Interface edits in a minibinder against a bacterial nucleotidyltransferase domain-containing protein

The target is a nucleotidyltransferase domain-containing protein from bacteria.

Target sequence: MMSIDFKISENQVKDSLKHIIPQIVAEISPQKIILFGSAARNDSEKFNDIDLLIIVKDGVHRRQTAQHLYKTIRSGAVPIDFVVATETDIDLYRTVKGYVYFKALKEGVTLYEA

Starting binder sequence: QNKKILKQMNEGQRKYLKKQAKKLQKLVDSGKPLSPSELRSAKKLFRIVYLFYSDDDDLDAAFNYLLNQFGKNDKLFKKFAKSSLKIILSQ

Structure prediction before any mutation:
């Protein structure tokens, strides 16, 4: 509570992930879920939300899947940013520094793998 | 056309998005430059609006790339911010 520099504590992030990862897996059967952004970096900076890169099989509709997750996933007090990519999207763009995929794949922590 | 794009979101996420939009509105109105953290938060808002507003899946990667070009192009940033904030705050 006295952490003036944090809006979301490390424990709140861990608790939220315990609840939301099984929900995501049940809803969309992803291939991989990667935590990235400030929560994944090994620093004590402020956390505003949880950033997730969710990798799905080719043929799965990226936008509809992301929209569904924003509609259905219940995260409690911690807001979630969902980025959905197909396996082909990752293969094509993983090294493009301007894309969110680059940072997520370089610095991220795998939370789930099918 | 201002369809109610945020109605698909669960209430918690929608409230958070509106809260973040109000913060961005104040920052834009102040005229002060955004910090790197504030700019990242703004880009997330733009990506979410685009996710629900656009029908073209092939543009998602290109749009994310375009968002990463914002930084020194204040005019382009302000244009996207004005449009995105109008959409979010009208929900």
């Amino acid at each position: 509570m006295m952490s003036i520099d944090f809006k979301i504590s490390e424990n709140q992030v861990k608790d939220s992930l315990k609840h939301i990862i099984p929900q995501i897996v049940a809803e969309i059967s992803p291939q991989k879920i990667i935590l990235f952004g400030s929560a994944a970096r090994n620093d004590s900076e402020k956390f505003n939300d949880i950033d997730l890169l969710i990798i799905v099989k080719d043929g799965v509709h990226r936008r509809q899947t992301a929209q569904h997750l924003y509609k259905t996933i219940r995260s409690g007090a911690v807001p979630i940013d969902f980025v959905v990519a197909t396996e082909t999207d990752i293969d094509l763009y993983r090294t493009v520094k301007g894309y969110v995929y680059f940072k997520a794949l370089k610095e991220g922590v795998t939370l789930y793998e099918a | 056309q201002n369809k109610k794009i945020l109605k698909q979101m669960n209430e918690g996420q929608r409230k958070y998005l509106k809260k973040q939009a109000k913060k961005l509105q104040k920052l834009v109105d102040s005229g002060k430059p955004l910090s790197p953290s504030e700019l990242r938060s703004a880009k997330k808002l733009f990506r979410i609006v685009y996710l629900f507003y656009s029908d073209d899946d092939d543009l998602d990667a290109a749009f994310n790339y375009l968002l990463n070009q914002f930084g020194k192009n204040d005019k382009l940033f302000k244009k996207f911010a004005k449009s995105s904030l109008k959409i979010i705050l009208s929900q």

All structures and binding outcomes here are model predictions, and experiments might show otherwise.

Trial 1. The binder receives Gly12Ser and Tyr16Asn in helix 1. Gly12 has no steady contact, while Tyr16 hydrogen-bonds to the backbone of target Asn48 and rests against target Pro79. This variant is predicted to bind better than the starting design and becomes the baseline. The pose shifts: Ser12 bonds to the backbone of target Ser75, and Asn16 bonds to target Ser75 and the Gly76 backbone while staying against Pro79. Small polar side chains appear to suit this target loop, although neither edit is tested alone.

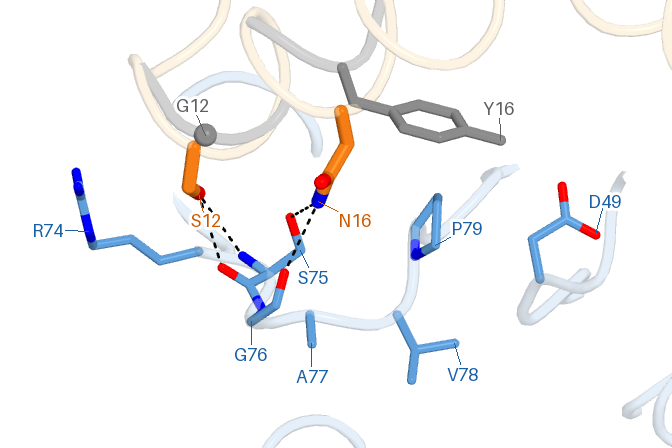
Tyr16Asn and Gly12Ser near target Ser75, Gly76 and Pro79, with old side chains gray, new ones orange and target residues blue. Throughout, dashed lines are the polar contacts of just the one model drawn; the description keeps to bonds found in a majority of the models.

Trial 2. Lys44Arg and Ile48Gly alter binder helix 2. Lys44 forms a salt bridge with target Asp49 and lies against Asp81, and Ile48 contacts target Tyr70. The model suggests that the edits leave affinity far lower than before, and the baseline stands. No reliable bound arrangement emerges. Glycine removes the hydrophobic side chain facing Tyr70 and tends to destabilize helices, which may explain the loss, though the arginine could contribute.

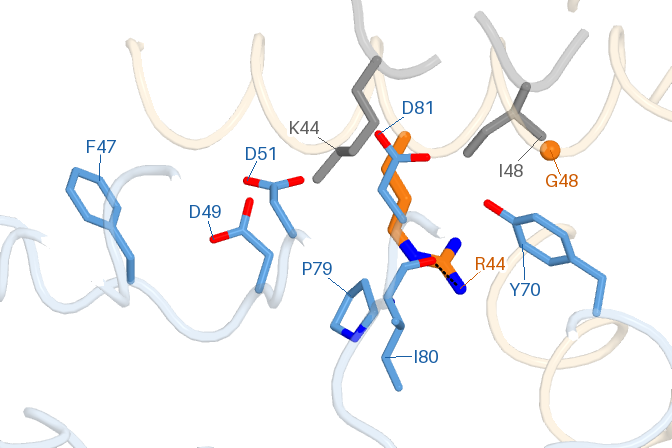
Lys44Arg and Ile48Gly with target Asp49, Tyr70 and Asp81.

Trial 3. Ser37Val and Phe52Asn also fall in binder helix 2, where Ser37 grazes target Glu45 and Phe52 lies against target Gln67 and Tyr70. The pair pushes predicted binding sharply downward and is discarded. The model cannot place the variant with confidence. Loss of aromatic packing beside Tyr70 is a plausible cause, since Ser37 has little contact to lose.

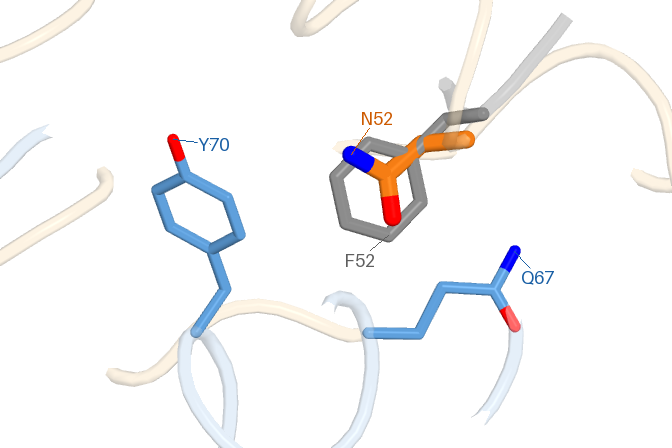
Phe52Asn with target Gln67 and Tyr70.

Trial 4. Lys44Arg is paired with Asp57Glu in binder helix 3. Lys44 contacts target Asp49 and Asp81, and Asp57 rests against target Arg63. If these edits go ahead, the baseline is expected to remain the better binder, so it is kept. Arg44 retains the Asp49 salt bridge, and Glu57 touches target His61 and Arg63. Both charges are preserved, and the contacts do not explain the decline.

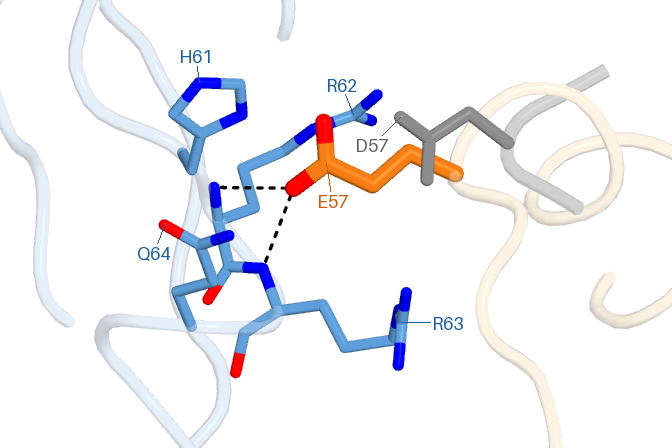
Asp57Glu with target His61, Arg62 and Arg63.

Trial 5. The binder takes Gln20Ile in helix 1 and Ser41Ile in helix 2. Gln20 touches target Pro79, whereas Ser41 has no persistent partner. In the model, this form grips the target less tightly, and it is set aside. Ile20 still meets Pro79 and Ile41 gains no contact, so the interface offers no clear reason.

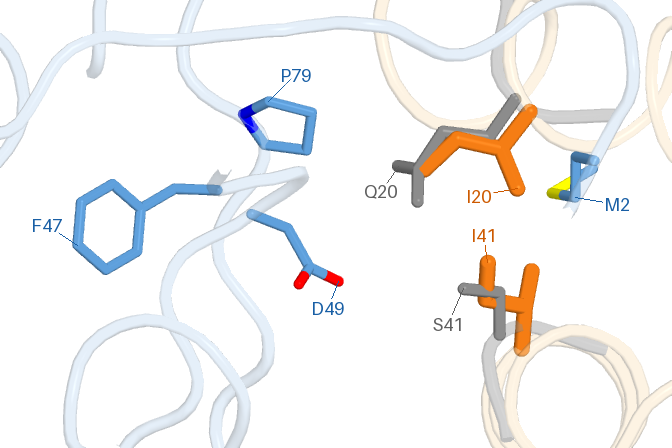
Gln20Ile and Ser41Ile with target Phe47, Asp49 and Pro79.

Trial 6. Ile48Val and Leu51Gln change binder helix 2. Ile48 contacts target Tyr70, while Leu51 sits among target Arg63, Ala66, Gln67 and Tyr70, its backbone bonding to Arg63 and Gln67. This variant is predicted to bind worse and is not retained. Val48 still reaches Tyr70, but Gln51 keeps only the backbone bond to Gln67. Glutamine probably gives up leucine's packing without enough in return, despite new contacts nearby, and the smaller valine may add to the cost.

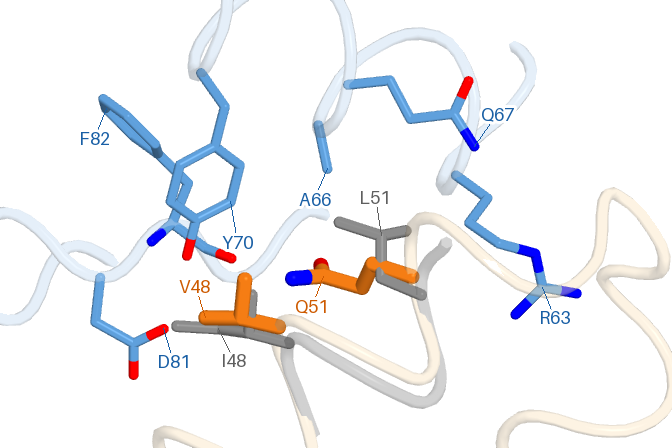
Leu51Gln and Ile48Val with target Arg63, Ala66, Gln67 and Tyr70.

Trial 7. Met9Val lies in the loop before binder helix 1, and Ala61Val in helix 3. Met9 leans on target Tyr70, while Ala61 touches target Tyr99 and bonds to it through the binder backbone. The model suggests that affinity ends up lower, leaving the baseline unchanged. Val9 scarcely reaches Tyr70, and Val61 contacts target Tyr93 in place of Tyr99. Valine may be too short at position 9, too bulky at position 61, or both.

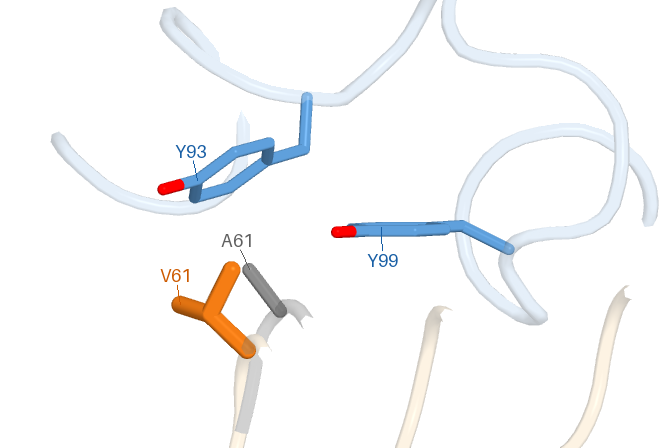
Ala61Val with target Tyr93 and Tyr99.

Trial 8. Gln13Ala and Asn16Arg modify binder helix 1. Gln13 touches target Tyr70 and bonds to the Ile73 backbone, while Asn16 engages target Ser75, Gly76 and Pro79. Together the edits drive computed binding far downward and are dropped. Ala13 loses its hydrogen bond and only brushes Tyr70. Arg16 keeps Ser75 and Pro79 but loses Gly76, and binder Ser12 also loses its bond. A thinner hydrogen-bond network along the target loop is the likely cause.

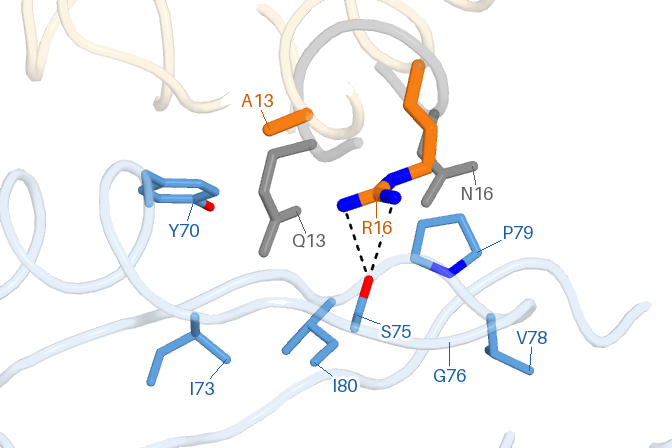
Asn16Arg and Gln13Ala with target Tyr70, Ile73, Ser75 and Gly76.

Trial 9. Leu24Phe in binder helix 1 accompanies Asn68Asp in helix 3. Leu24 makes no lasting contact, and Asn68 lies against target Gly98. With these edits, the baseline is roughly matched in predicted binding and stays in place. Phe24 finds no partner and Asp68 still touches Gly98, suggesting that this contact tolerates a negative charge.

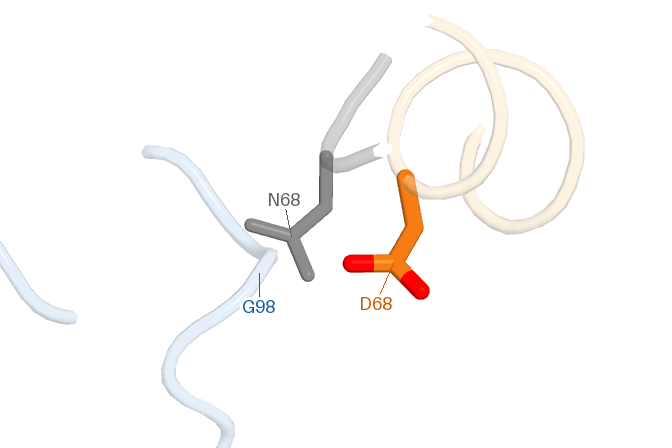
Asn68Asp with target Gly98.

Trial 10. The binder edits are Gln8Asn, in the loop before helix 1, and Phe52Gly. Gln8 lightly touches target Gln67 and Lys71, while Phe52 presses against target Gln67 and Tyr70. This form is modelled to grip the target far less tightly and is rejected. Its position on the target is uncertain. As in trial 3, removing the Phe52 ring accompanies a large loss, which points to that ring, although both trials include a second edit.

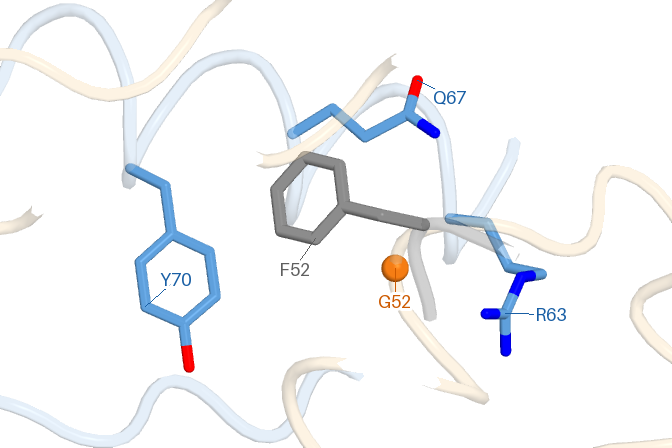
Phe52Gly with target Arg63, Gln67 and Tyr70.

Trial 11. Leu24Phe is now combined with Arg40Gln in binder helix 2. Leu24 has no steady partner, and Arg40 sits near the like charge of target Arg41. The model suggests that affinity stays about where it was, and neither edit is adopted. Neither new residue makes a stable contact. Removing the like-charge pairing brings no evident gain, so the repulsion is probably minor.

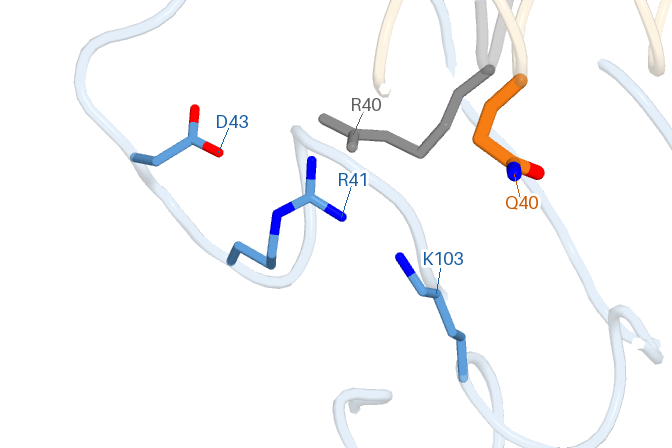
Arg40Gln with target Arg41, Asp43 and Lys103.

Trial 12. The binder receives Met9Ser and, in helix 2, Glu38Asp. Met9 rests on target Tyr70, while Glu38 has no regular contact. These edits send predicted binding steeply downward, and the baseline holds. No dependable complex is obtained. Together with trial 7, this suggests that position 9 needs a long hydrophobic side chain to reach Tyr70, though aspartate might also weaken helix 2.

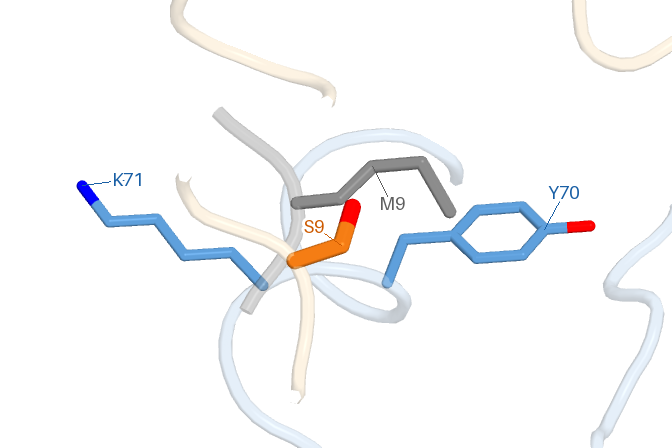
Met9Ser with target Tyr70 and Lys71.

Trial 13. Arg40Gln is paired with Ile48Asp in binder helix 2. Arg40 lies near target Arg41, and Ile48 against target Tyr70. If both edits are made, the baseline is expected to be much the better binder, and it is retained. The variant has no trustworthy docked position. Because Arg40Gln appears tolerated in trial 11, the likelier cause is a charge replacing the hydrophobic contact at position 48.

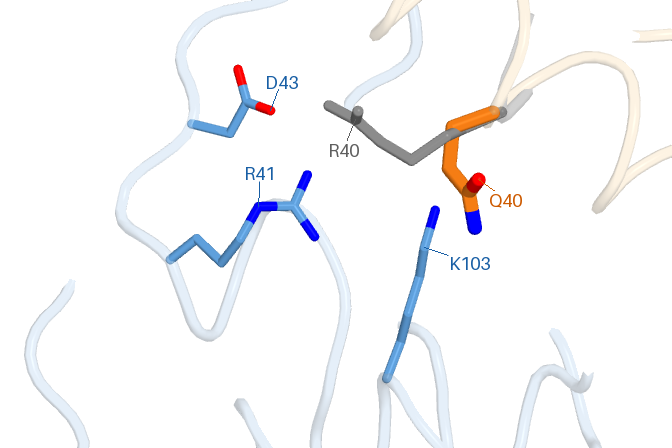
Arg40Gln with target Arg41, Asp43 and Lys103, the variant being laid onto the earlier design's pose.

Trial 14. Arg47Tyr and Asp60Gln alter binder helices 2 and 3. Arg47 forms a salt bridge with target Asp81, and Asp60 pairs with target Arg62 and Arg63. The resulting form is predicted to hold the target much less tightly and is not carried forward. Its contacts cannot be assigned reliably. Both edits remove a complementary charge, which plausibly accounts for the loss, but their shares are unknown.

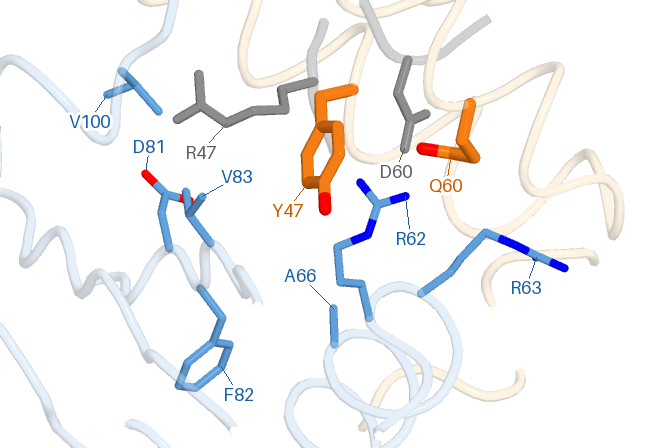
Asp60Gln and Arg47Tyr with target Arg62, Arg63 and Asp81.

Trial 15. The binder takes Gln8Met and Leu51Phe. Gln8 skims target Gln67 and Lys71, and Leu51 nestles among target Arg63, Ala66, Gln67 and Tyr70. This variant is computed to bind far worse, so the baseline remains. The model settles on no convincing binding mode. A rigid ring may be too large for the space leucine occupies, although an effect of Met8 cannot be excluded.

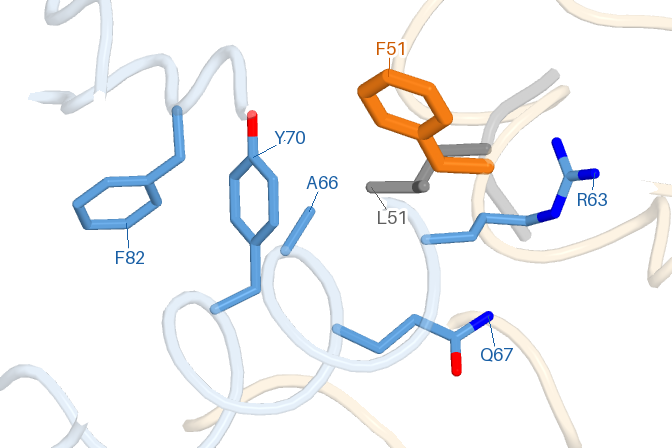
Leu51Phe with target Arg63, Ala66, Gln67 and Tyr70.

Trial 16. Asn10Asp, in the loop before binder helix 1, accompanies Leu51Asp. Asn10 bonds to the backbones of target Tyr70, Lys71 and Ile73 and touches Lys71 and Arg74. Leu51 contacts target Arg63, Ala66, Gln67 and Tyr70. The model suggests that the edits leave affinity higher than before, and both enter the baseline. Asp10 keeps the backbone-to-backbone bond with Tyr70 and forms a salt bridge with Arg74. Binder Asp51 pairs with target Arg62 while retaining Ala66 and the bond to Gln67. Charge pairing may repay the lost leucine packing in a way glutamine cannot, but neither edit is isolated.

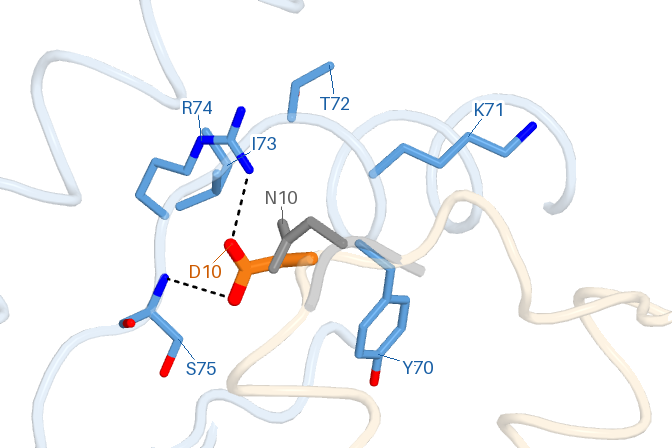
Asn10Asp with target Tyr70, Lys71, Ile73 and Arg74.

Trial 17. Asn64Glu and Phe70Met both lie in binder helix 3. Asn64 touches target Tyr99, and binder Phe70 has no sustained target contact. The pair pushes predicted binding upward and is carried forward. Glu64 lies against target Tyr99 and Tyr101 and hydrogen-bonds to Tyr101, while Met70 gains no partner. Binder Asp60 also regains a salt bridge with target Arg63 and is no longer close to the like charge of target Asp89. Glutamate's longer reach is a plausible explanation, though Met70 could act indirectly.

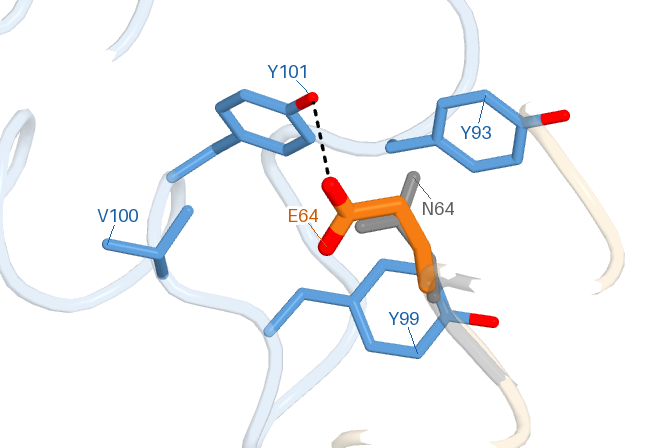
Asn64Glu with target Tyr99 and Tyr101.

Trial 18. The binder edits are Asp10Thr and, in helix 3, Tyr65Trp. Asp10 engages target Arg74 and the Tyr70 backbone, and the backbone of Tyr65 bonds to target Tyr99. If these edits go ahead, the baseline is expected to be about matched, and it stays unchanged. Thr10 keeps the backbone bond and trades the salt bridge for packing against target Lys71, Thr72 and Arg74, while Trp65 hardly meets Tyr99. The new packing may offset the losses, so the Arg74 salt bridge seems replaceable.

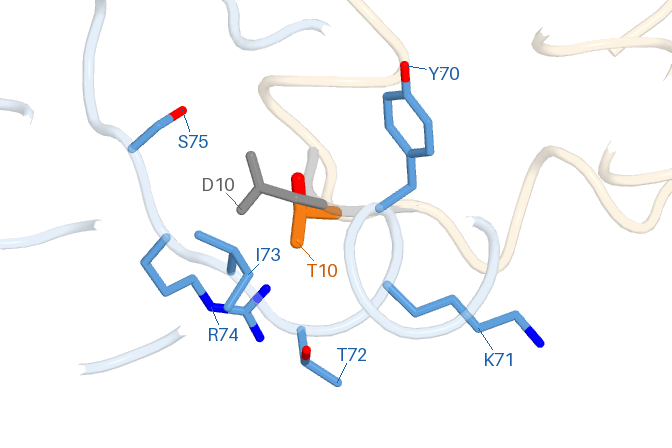
Asp10Thr with target Tyr70, Lys71, Thr72 and Arg74.

The best design overall comes from trial 17 and carries Asn10Asp, Gly12Ser, Tyr16Asn, Leu51Asp, Asn64Glu and Phe70Met. It is predicted to bind far better than the starting design, with a confidently modelled interface.

Final binder sequence: QNKKILKQMDESQRKNLKKQAKKLQKLVDSGKPLSPSELRSAKKLFRIVYDFYSDDDDLDAAFEYLLNQMGKNDKLFKKFAKSSLKIILSQ

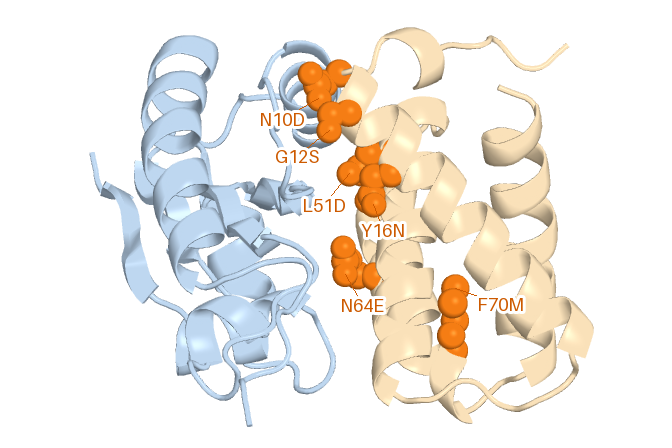
The whole final complex, with the target pale blue, the binder pale orange and side chains that differ from the start as orange spheres.

The predictions favor a hydrophobic cluster around target Tyr70, made of a long side chain at binder position 9 (Met), a branched one at 48 (Ile) and an aromatic one at 52 (Phe). Beside it, they favor polar binder residues Ser12, Gln13 and Asn16 along the target stretch from Ser75 to Ile80, and Asp or Thr at position 10 with its backbone bond to Tyr70 intact. They also favor complementary charges: binder Asp51, Asp57 and Asp60 facing target Arg62 and Arg63, and binder Lys44 facing target Asp49 and Asp51. Binder Glu64 extends the interface to target Tyr101. Binder Arg47 appears worth keeping, although in the final complex it touches target Val83 and lacks its earlier salt bridge.

Because every trial combines two edits, these preferences are inferences. The predictions weigh against small or polar replacements in the Tyr70 cluster, phenylalanine or glutamine at binder position 51, stripping hydrogen bonds from helix 1, and neutralizing binder positions 47 and 60 together. Even the charge-preserving lengthening of binder residues 44 and 57 is disfavored, whereas the edits tried at 24, 40 and 68 appear to matter little.